# Mutating a minibinder against phosphatidylethanolamine-binding protein 4

The target, phosphatidylethanolamine-binding protein 4 from Sauria: MVDPDAPSRSNPMYRFWRHWAVTDISGTDMKTGNLQGHVLADYIRPTPPPESGYHRYQFFLYEQPAREVLALNSDEIASSGSWDVQNFVDRFHLGTPVASTQFMTKDYHN

The starting design, a 94-residue minibinder: QKYKHQITQVRFVGGNDDEENYDGLQVVEVEVEEEDDDEDNYYDVPIILPLGDDEDEGGLQLVVIFRVRKSILDEAAKKKKKLHFIFLTSPNLQ

Backbone model:
């Protein structure tokens, strides 16, 4: 098989790896990248596995509805992998992101 | 909607300036789609991603410029609305 996307695109139920999640950030703090708030998921640095090709990393920013207290459920706390981020977004009525960006990395092991 | 392309600015900080690929990690800038390309409409928010937690790797950071519309952040500050930030790895591009 010569389709480089076949293994990673054969599953229509896409799952993400969660690297960081911070809630309750003020607009003032966000302007300077001062992500002060309640940390739902501690930061995990990018470590793409050897021989795994390109990895896409994304930032998403959402407005929080009033009176919503965001939290991870027990399955989400137990693992950062295979995260159904859309389920999380829907549970807390976050809507669509108000900002997003992306970049790619790959293992350059020498 | 795809004719206004911006490239996410990403840089290593705290490492050797001669090293384009630190610790086996290569960063590839990718284009992002924005509603407009007027720089005055966006804050360039520096998001710091530490790459080395131990003293042997200490100090090296990846800085990603997260462009966020000024109207979003100014309104949130004015109306005391809160924001939620997520950093993810998408499905792999094997």
């Amino acid at each position: 098989m010569v389709d480089p996307d076949a293994p990673s695109r054969s599953n229509p139920m896409y799952r993400f790896w969660r690297h960081w999640a911070v809630t309750d950030i003020s607009g003032t703090d966000m302007k300077t990248g001062n992500l002060q708030g309640h940390v739902l998921a501690d930061y995990i640095r990018p470590t793409p596995p050897p021989e795994s090709g390109y990895h896409r990393y994304q930032f998403f920013l959402y407005e929080q509805p009033a009176r919503e207290v965001l939290a991870l459920n027990s399955d989400e706390i137990a693992s950062s992998g295979s995260w159904d981020v859309q389920n999380f977004v829907d549970r807390f009525h976050l809507g669509t992101p108000v900002a997003s960006t992306q970049f790619m990395t790959k293992d350059y092991h020498n | 909607q795809k004719y206004k392309h911006q490239i996410t600015q990403v840089r290593f900080v705290g490492g050797n300036d001669d090293e384009e690929n630190y610790d086996g990690l290569q960063v590839v800038e990718v284009e992002v789609e924005e509603e407009d390309d007027d720089e005055d409409n966006y804050y360039d928010v520096p998001i710091i991603l530490p790459l080395g937690d131990d003293e042997d790797e200490g100090g090296l950071q990846l800085v990603v410029i997260f462009r966020v519309r000024k109207s979003i952040l100014d309104e949130a500050a004015k109306k005391k609305k809160k924001l939620h930030f997520i950093f993810l790895t998408s499905p792999n591009l094997q």

The site consists largely of target strands, rich in nonpolar residues such as Trp20, Phe59, Leu61 and Phe103, with loops and helices around them. Binder residues 83–91 form a long strand that pairs with the target's backbone on both sides.

The structures and binding effects described here come from a structure prediction model, so they are presumably reasonable guesses, but none is measured. Each round mutates the working design, the best binder so far.

## Round 1: Val30→Glu

Binder loop residue Val30 rests against target Gln102, Phe103 and Met104. What does a negative charge do here?

Prediction: Predicted binding is unchanged, and valine stays. Glu30 keeps the Met104 contact and forms a salt bridge with target Arg56, which may offset the lost packing.

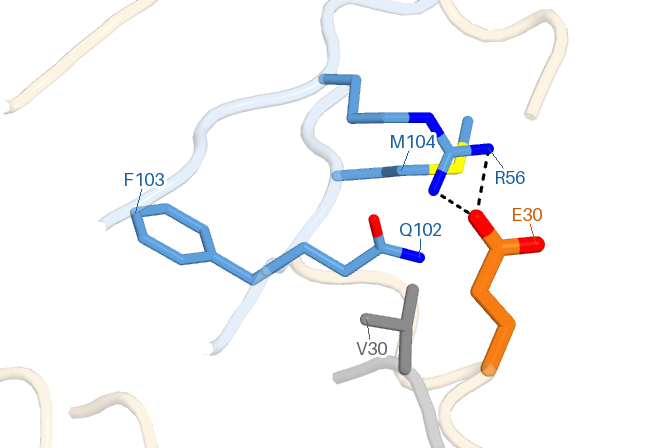
Val30→Glu, with the old side chain gray, the new one orange, and target Arg56, Gln102, Phe103 and Met104 blue. These views use one predicted model apiece and draw its polar contacts as dashes; only those that persist from model to model count as bonds in the text.

## Round 2: Pro91→Met

Pro91 ends the binder's long strand, against target Phe16. How does flexible methionine compare?

Prediction: The two are level by the score, so proline remains. Met91 touches target Arg15, Phe16 and Trp17 and makes a backbone hydrogen bond with Arg15. Losing proline's rigidity may cancel these gains.

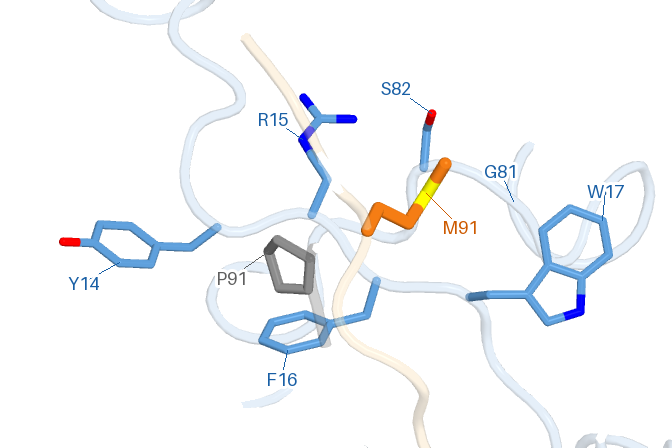
Pro91→Met near target Arg15, Phe16 and Trp17.

## Round 3: Asn21→Gln

Asn21, in a binder loop, has no lasting contact with the target. Does a longer amide matter?

Prediction: Modelled binding is about the same, and asparagine stays. Gln21 also finds no stable partner, which probably explains the indifference.

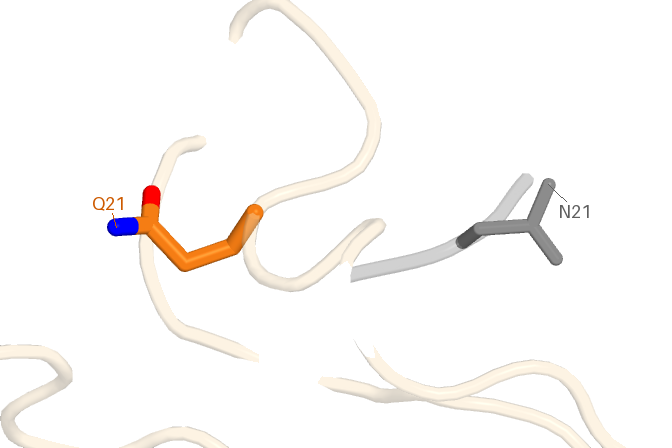
Asn21→Gln, with the old binder overlaid on the new pose and no target residue near enough to draw.

## Round 4: Lys82→Leu

Just before the long strand, binder loop residue Lys82 touches target Asp24 and Gln64. What if leucine replaces it?

Prediction: Predicted binding holds steady, and lysine is retained. Leu82 still touches Asp24 and keeps a backbone hydrogen bond to Gln64, though it stops packing there. The charge appears dispensable.

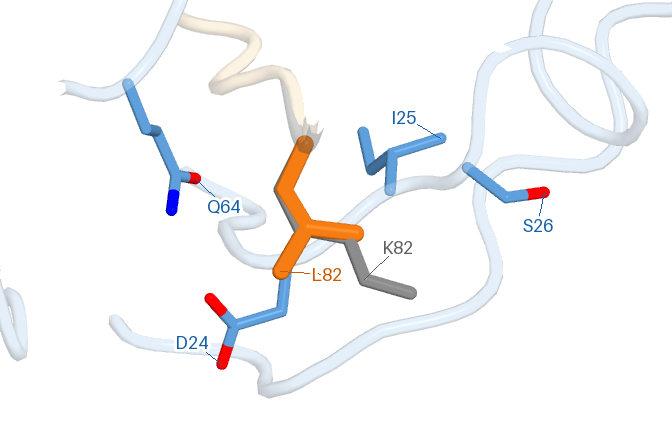
Lys82→Leu beside target Asp24 and Gln64.

## Round 5: Leu88→Val

In the binder's long strand, Leu88 lies among target Phe16, Arg18, Phe60, Trp83 and Val85. How does a shorter side chain fare?

Prediction: It is expected to bind about equally well, so leucine stays. Val88 keeps the aromatic partners but loses Arg18 and Val85. Binder Ile86 picks up target Ala21, Phe60 and Val85, perhaps compensating.

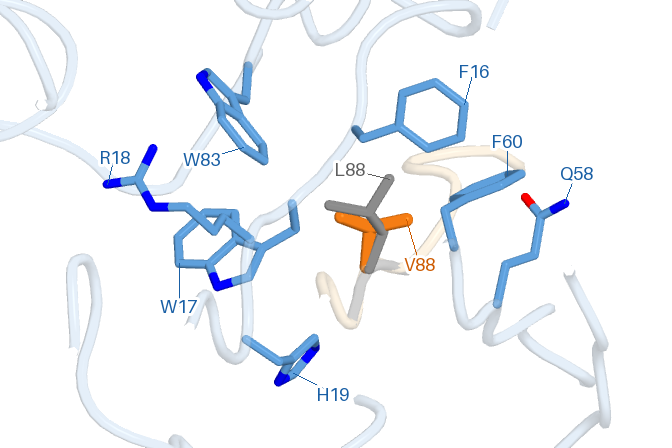
Leu88→Val among target Phe16, Phe60 and Trp83.

## Round 6: Val32→Gln

Binder strand residue Val32 only grazes target Thr101 and Gln102. What comes of a longer, polar side chain?

Prediction: Predicted binding is unchanged, and the mutation is set aside. Gln32 hydrogen-bonds to target Thr101 and the backbone of Ser100 and Gln102. These bonds may merely repay the cost of shedding water.

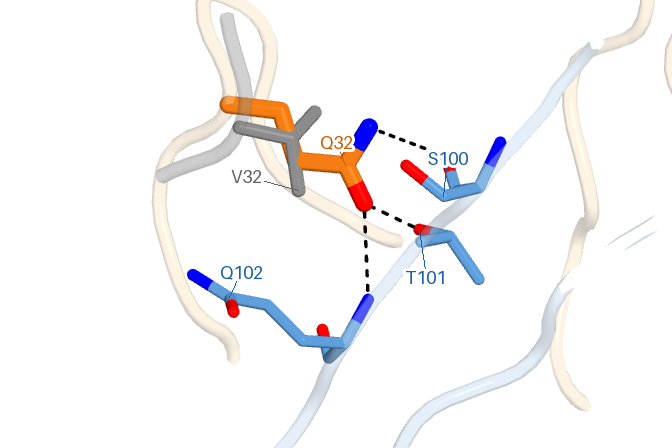
Val32→Gln alongside target Ser100, Thr101 and Gln102.

## Round 7: Leu73→Asp

From the binder's helix, Leu73 leans on target Met30 and Lys31. What happens with an acid beside that lysine?

Prediction: The mutant is predicted to bind far worse and is discarded. Asp73 holds no consistent contact, the pose shifts, and binder Val64 loses target Phe103. A short, charged group probably cannot replace leucine against methionine and lysine's hydrocarbon stem.

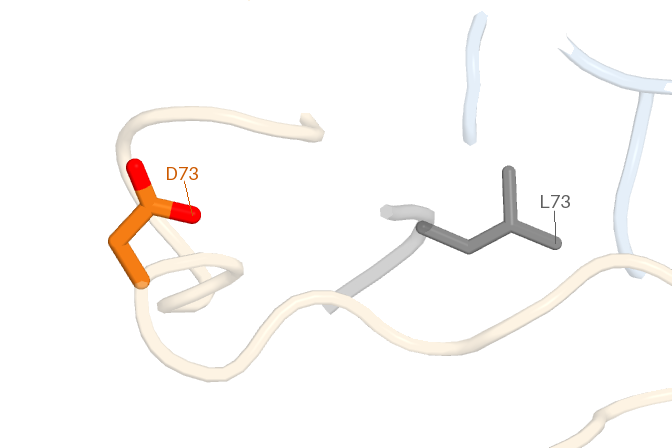
Leu73→Asp, with the old binder superimposed on the new pose and no target residue within drawing range.

## Round 8: Leu25→Asn

Leu25, on a binder strand, contacts target Pro48 and Thr105. Does a polar replacement make a difference?

Prediction: Computed binding is essentially the same, and leucine remains. Asn25 lets go of both partners, and binder Gln26 loses its backbone bond to target Lys106. The contacts do not explain why this is tolerated.

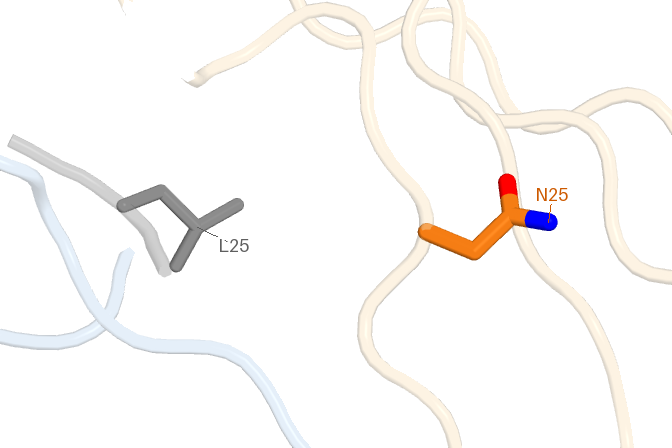
Leu25→Asn, with the old binder overlaid on the new pose and no target residue close enough to show.

## Round 9: Asp23→Gly

Binder loop residue Asp23 just brushes target His109. What follows from removing its side chain?

Prediction: Predicted binding is improved, and Gly23 enters the working design. Its backbone hydrogen-bonds to target Arg45, which binder Leu51 now packs against, while binder Glu31 gains a backbone bond to target Gln102. Glycine's flexibility plausibly lets the loop approach the arginine.

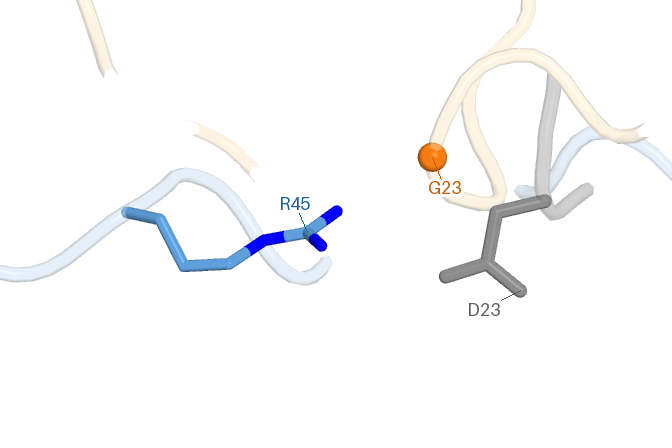
Asp23→Gly next to target Arg45.

## Round 10: Thr8→Tyr

Thr8, in a binder loop, hydrogen-bonds to target Thr101 and the backbone of Gln102. How does a hydroxyl on a large ring compare?

Prediction: Tyrosine is inferior by the score, so threonine stays. Tyr8 makes no persistent contact, and binder Val32 loses its packing with target Thr101. The ring probably carries the hydroxyl too far out for these close partners.

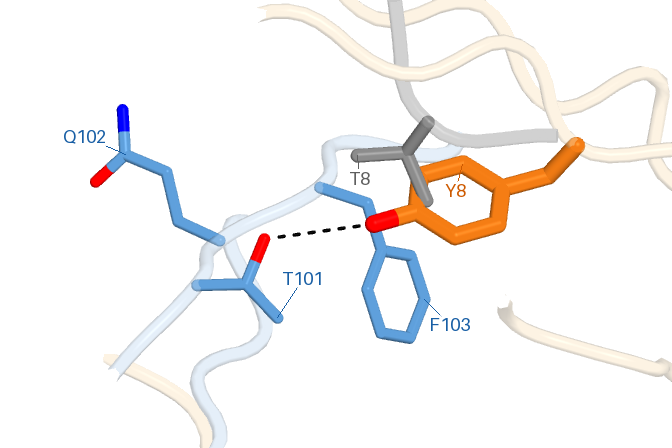
Thr8→Tyr near target Thr101, Gln102 and Phe103, with the old binder overlaid on the new pose.

## Round 11: Leu83→Gln

Leu83 opens the binder's long strand, pairing with the backbone of target Asp24 and Ile25 and nestling against Met30, Leu61 and Glu63. What does an amide do here?

Prediction: Predicted binding is sharply reduced, and leucine is kept. Gln83 abandons that packing and hydrogen-bonds to the backbone of target Ile25 and Ser26. The pose moves and the strand pairing changes, suggesting that leucine is a hydrophobic anchor.

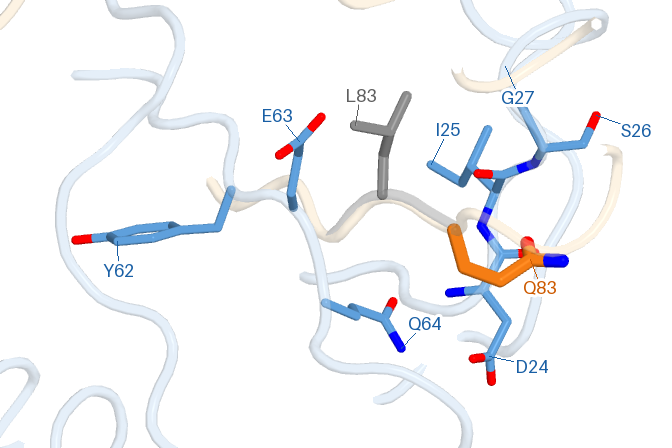
Leu83→Gln among target Asp24, Ile25, Ser26 and Gln64.

## Round 12: Gly24→Ala

Binder loop residue Gly24 shares a backbone hydrogen bond with target Tyr108. What is the effect of adding a methyl group?

Prediction: The alanine version is predicted to bind worse and is dropped. The Tyr108 bond survives, but binder Gly23 loses its bond to target Arg45. Alanine may restrict the loop shape that allows both.

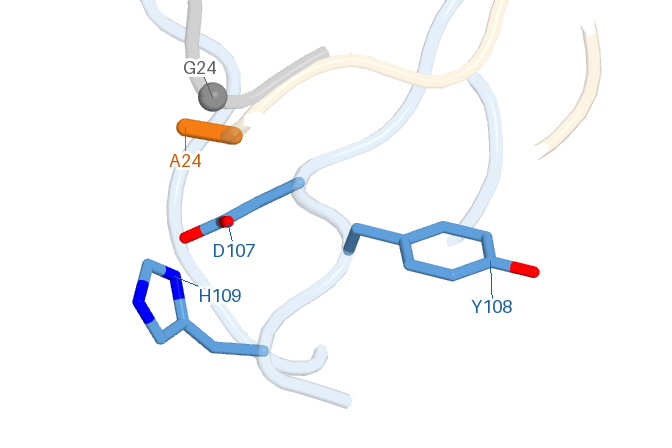
Gly24→Ala beside target Asp107, Tyr108 and His109.

## Round 13: Val28→Leu

On a binder strand, Val28 touches target Tyr54 and pairs with the backbone of Met104. Does extra reach matter?

Prediction: The designs are comparable by the score, and valine stays. Leu28 keeps these interactions and adds packing against Met104, a gain perhaps balanced by leucine's weaker preference for strands.

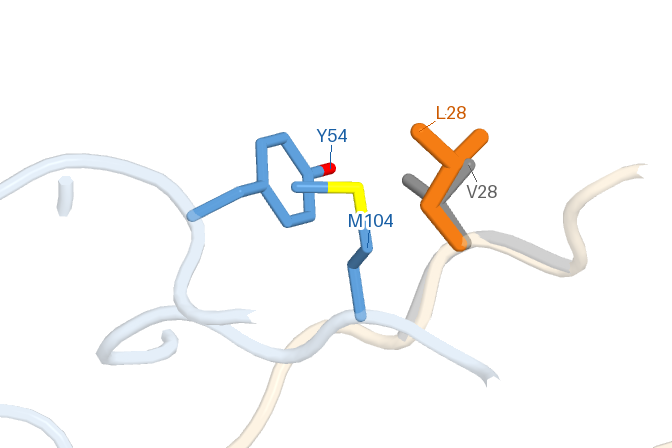
Val28→Leu with target Tyr54 and Met104.

## Round 14: Lys82→His

Binder Lys82 still lies against target Asp24 and Gln64. How does a ring suit this loop position?

Prediction: There is no clear change in predicted binding, so lysine remains. His82 preserves both contacts and the backbone bond to Gln64. Together with the leucine result, this suggests that the backbone matters more here than the side chain.

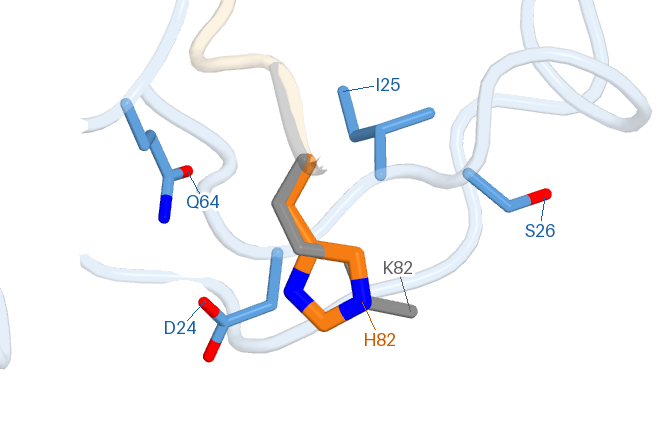
Lys82→His beside target Asp24 and Gln64.

## Round 15: Thr89→Ser

In the binder's long strand, Thr89 pairs with the backbone of target Trp17, hydrogen-bonds to His19 and touches Tyr57. What if it loses its methyl group?

Prediction: Serine is superior by the score and joins Gly23 in the working design. Its own contacts match threonine's, but binder Asn92 gains a backbone bond with target Tyr54 and packing against Met104. The smaller residue may let the end of the strand settle differently.

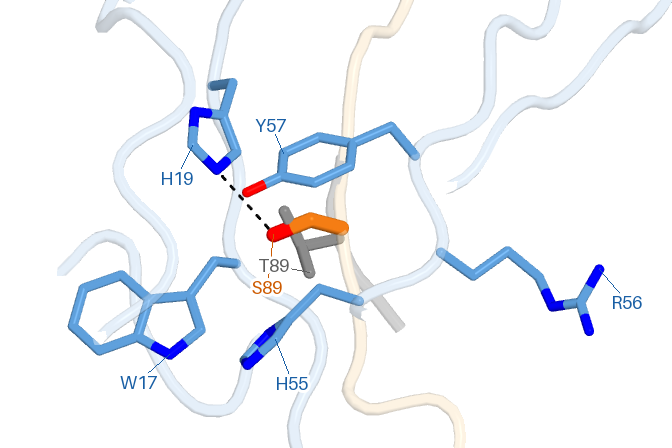
Thr89→Ser among target Trp17, His19 and Tyr57.

## Round 16: Val30→Glu

With Gly23 and Ser89 in place, binder Val30 still contacts target Gln102, Phe103 and Met104. How does glutamate fare in this setting?

Prediction: Predicted binding is reduced, and valine stays. Glu30 again forms a salt bridge with target Arg56 and loses Phe103, now also hydrogen-bonding to Gln102. The same mutation is neutral in round 1, so the trade seems to depend on the surrounding design, though the contacts do not show why.

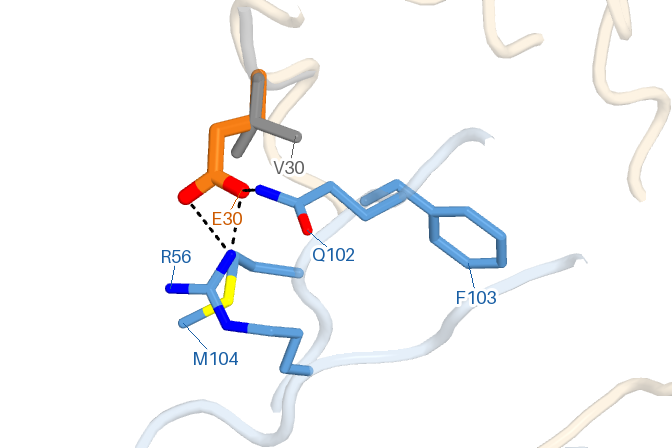
Val30→Glu near target Arg56, Gln102, Phe103 and Met104.

## Round 17: Pro46→Gln

The binder's Pro46 sits in a strand, in glancing contact with target Thr32 and Gly33. What does glutamine change?

Prediction: This design is predicted to bind worse, so proline is retained. Gln46 is just as loosely engaged, while binder Gly23 loses its bond to target Arg45 and binder Leu51 its packing there. Proline may help indirectly, by shaping the binder.

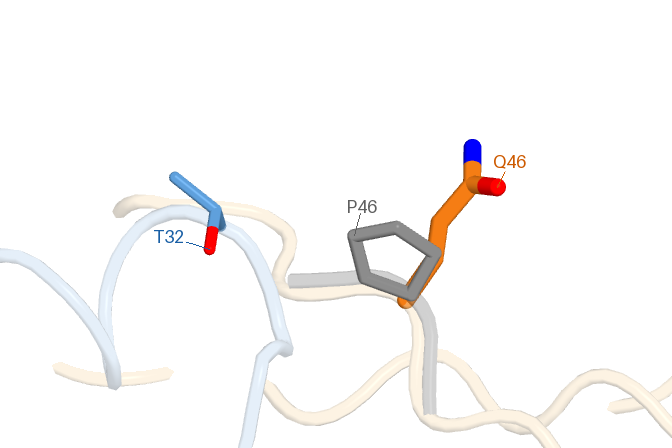
Binder Pro46→Gln next to target Thr32.

## Round 18: Pro50→Phe

Further along that binder strand, Pro50 rests on target Tyr43 and hydrogen-bonds to it through the backbone. How does an aromatic neighbour suit the tyrosine?

Prediction: Phenylalanine is inferior by the score and is not adopted. Phe50 keeps the hydrogen bond but loses the packing, and the same contacts with target Arg45 disappear as in round 17. Proline's compact ring probably both fits Tyr43 and positions the following loop.

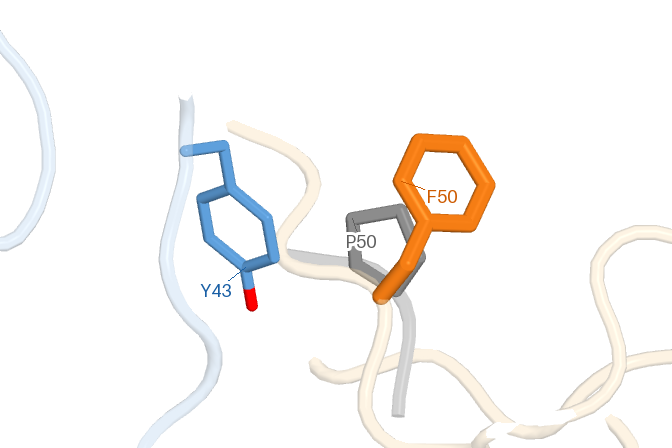
Pro50→Phe beside target Tyr43.

## The final design

The best design carries Asp23→Gly and Thr89→Ser. It is predicted to bind better than the start, and its interface is modelled with confidence.

Its sequence: QKYKHQITQVRFVGGNDDEENYGGLQVVEVEVEEEDDDEDNYYDVPIILPLGDDEDEGGLQLVVIFRVRKSILDEAAKKKKKLHFIFLSSPNLQ

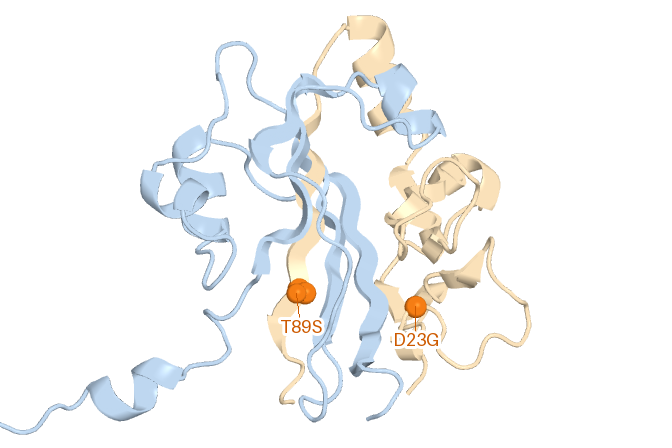
The final complex, with the target pale blue, the binder pale orange, and the Asp23→Gly and Thr89→Ser changes as orange spheres.

## What this target wants from a binder

The predictions favor a long binder strand paired with the target's backbone and supported by hydrophobic packing. Binder Leu73 and Leu83, both against target Met30, are the clearest anchors: aspartate at 73 or glutamine at 83 brings a large predicted loss. Binder Leu49, Phe66, Phe85 and Phe87 cover the nonpolar surface around target Phe59, although no round tests them.

Elsewhere on the binder, the predictions favor small hydroxyl side chains, with threonine at 8 and serine at 89. They also favor glycines at 23 and 24, whose backbones reach target Arg45 and Tyr108, and prolines at binder positions 46 and 50. Positions 21, 25, 28, 32, 82, 88 and 91 tolerate the replacements tried.

The changes to avoid are polar groups at the leucine anchors, added bulk at binder positions 8 and 24, glutamate at 30, and larger residues in place of Pro46 or Pro50. A new salt bridge or hydrogen bond does not by itself mean better predicted binding.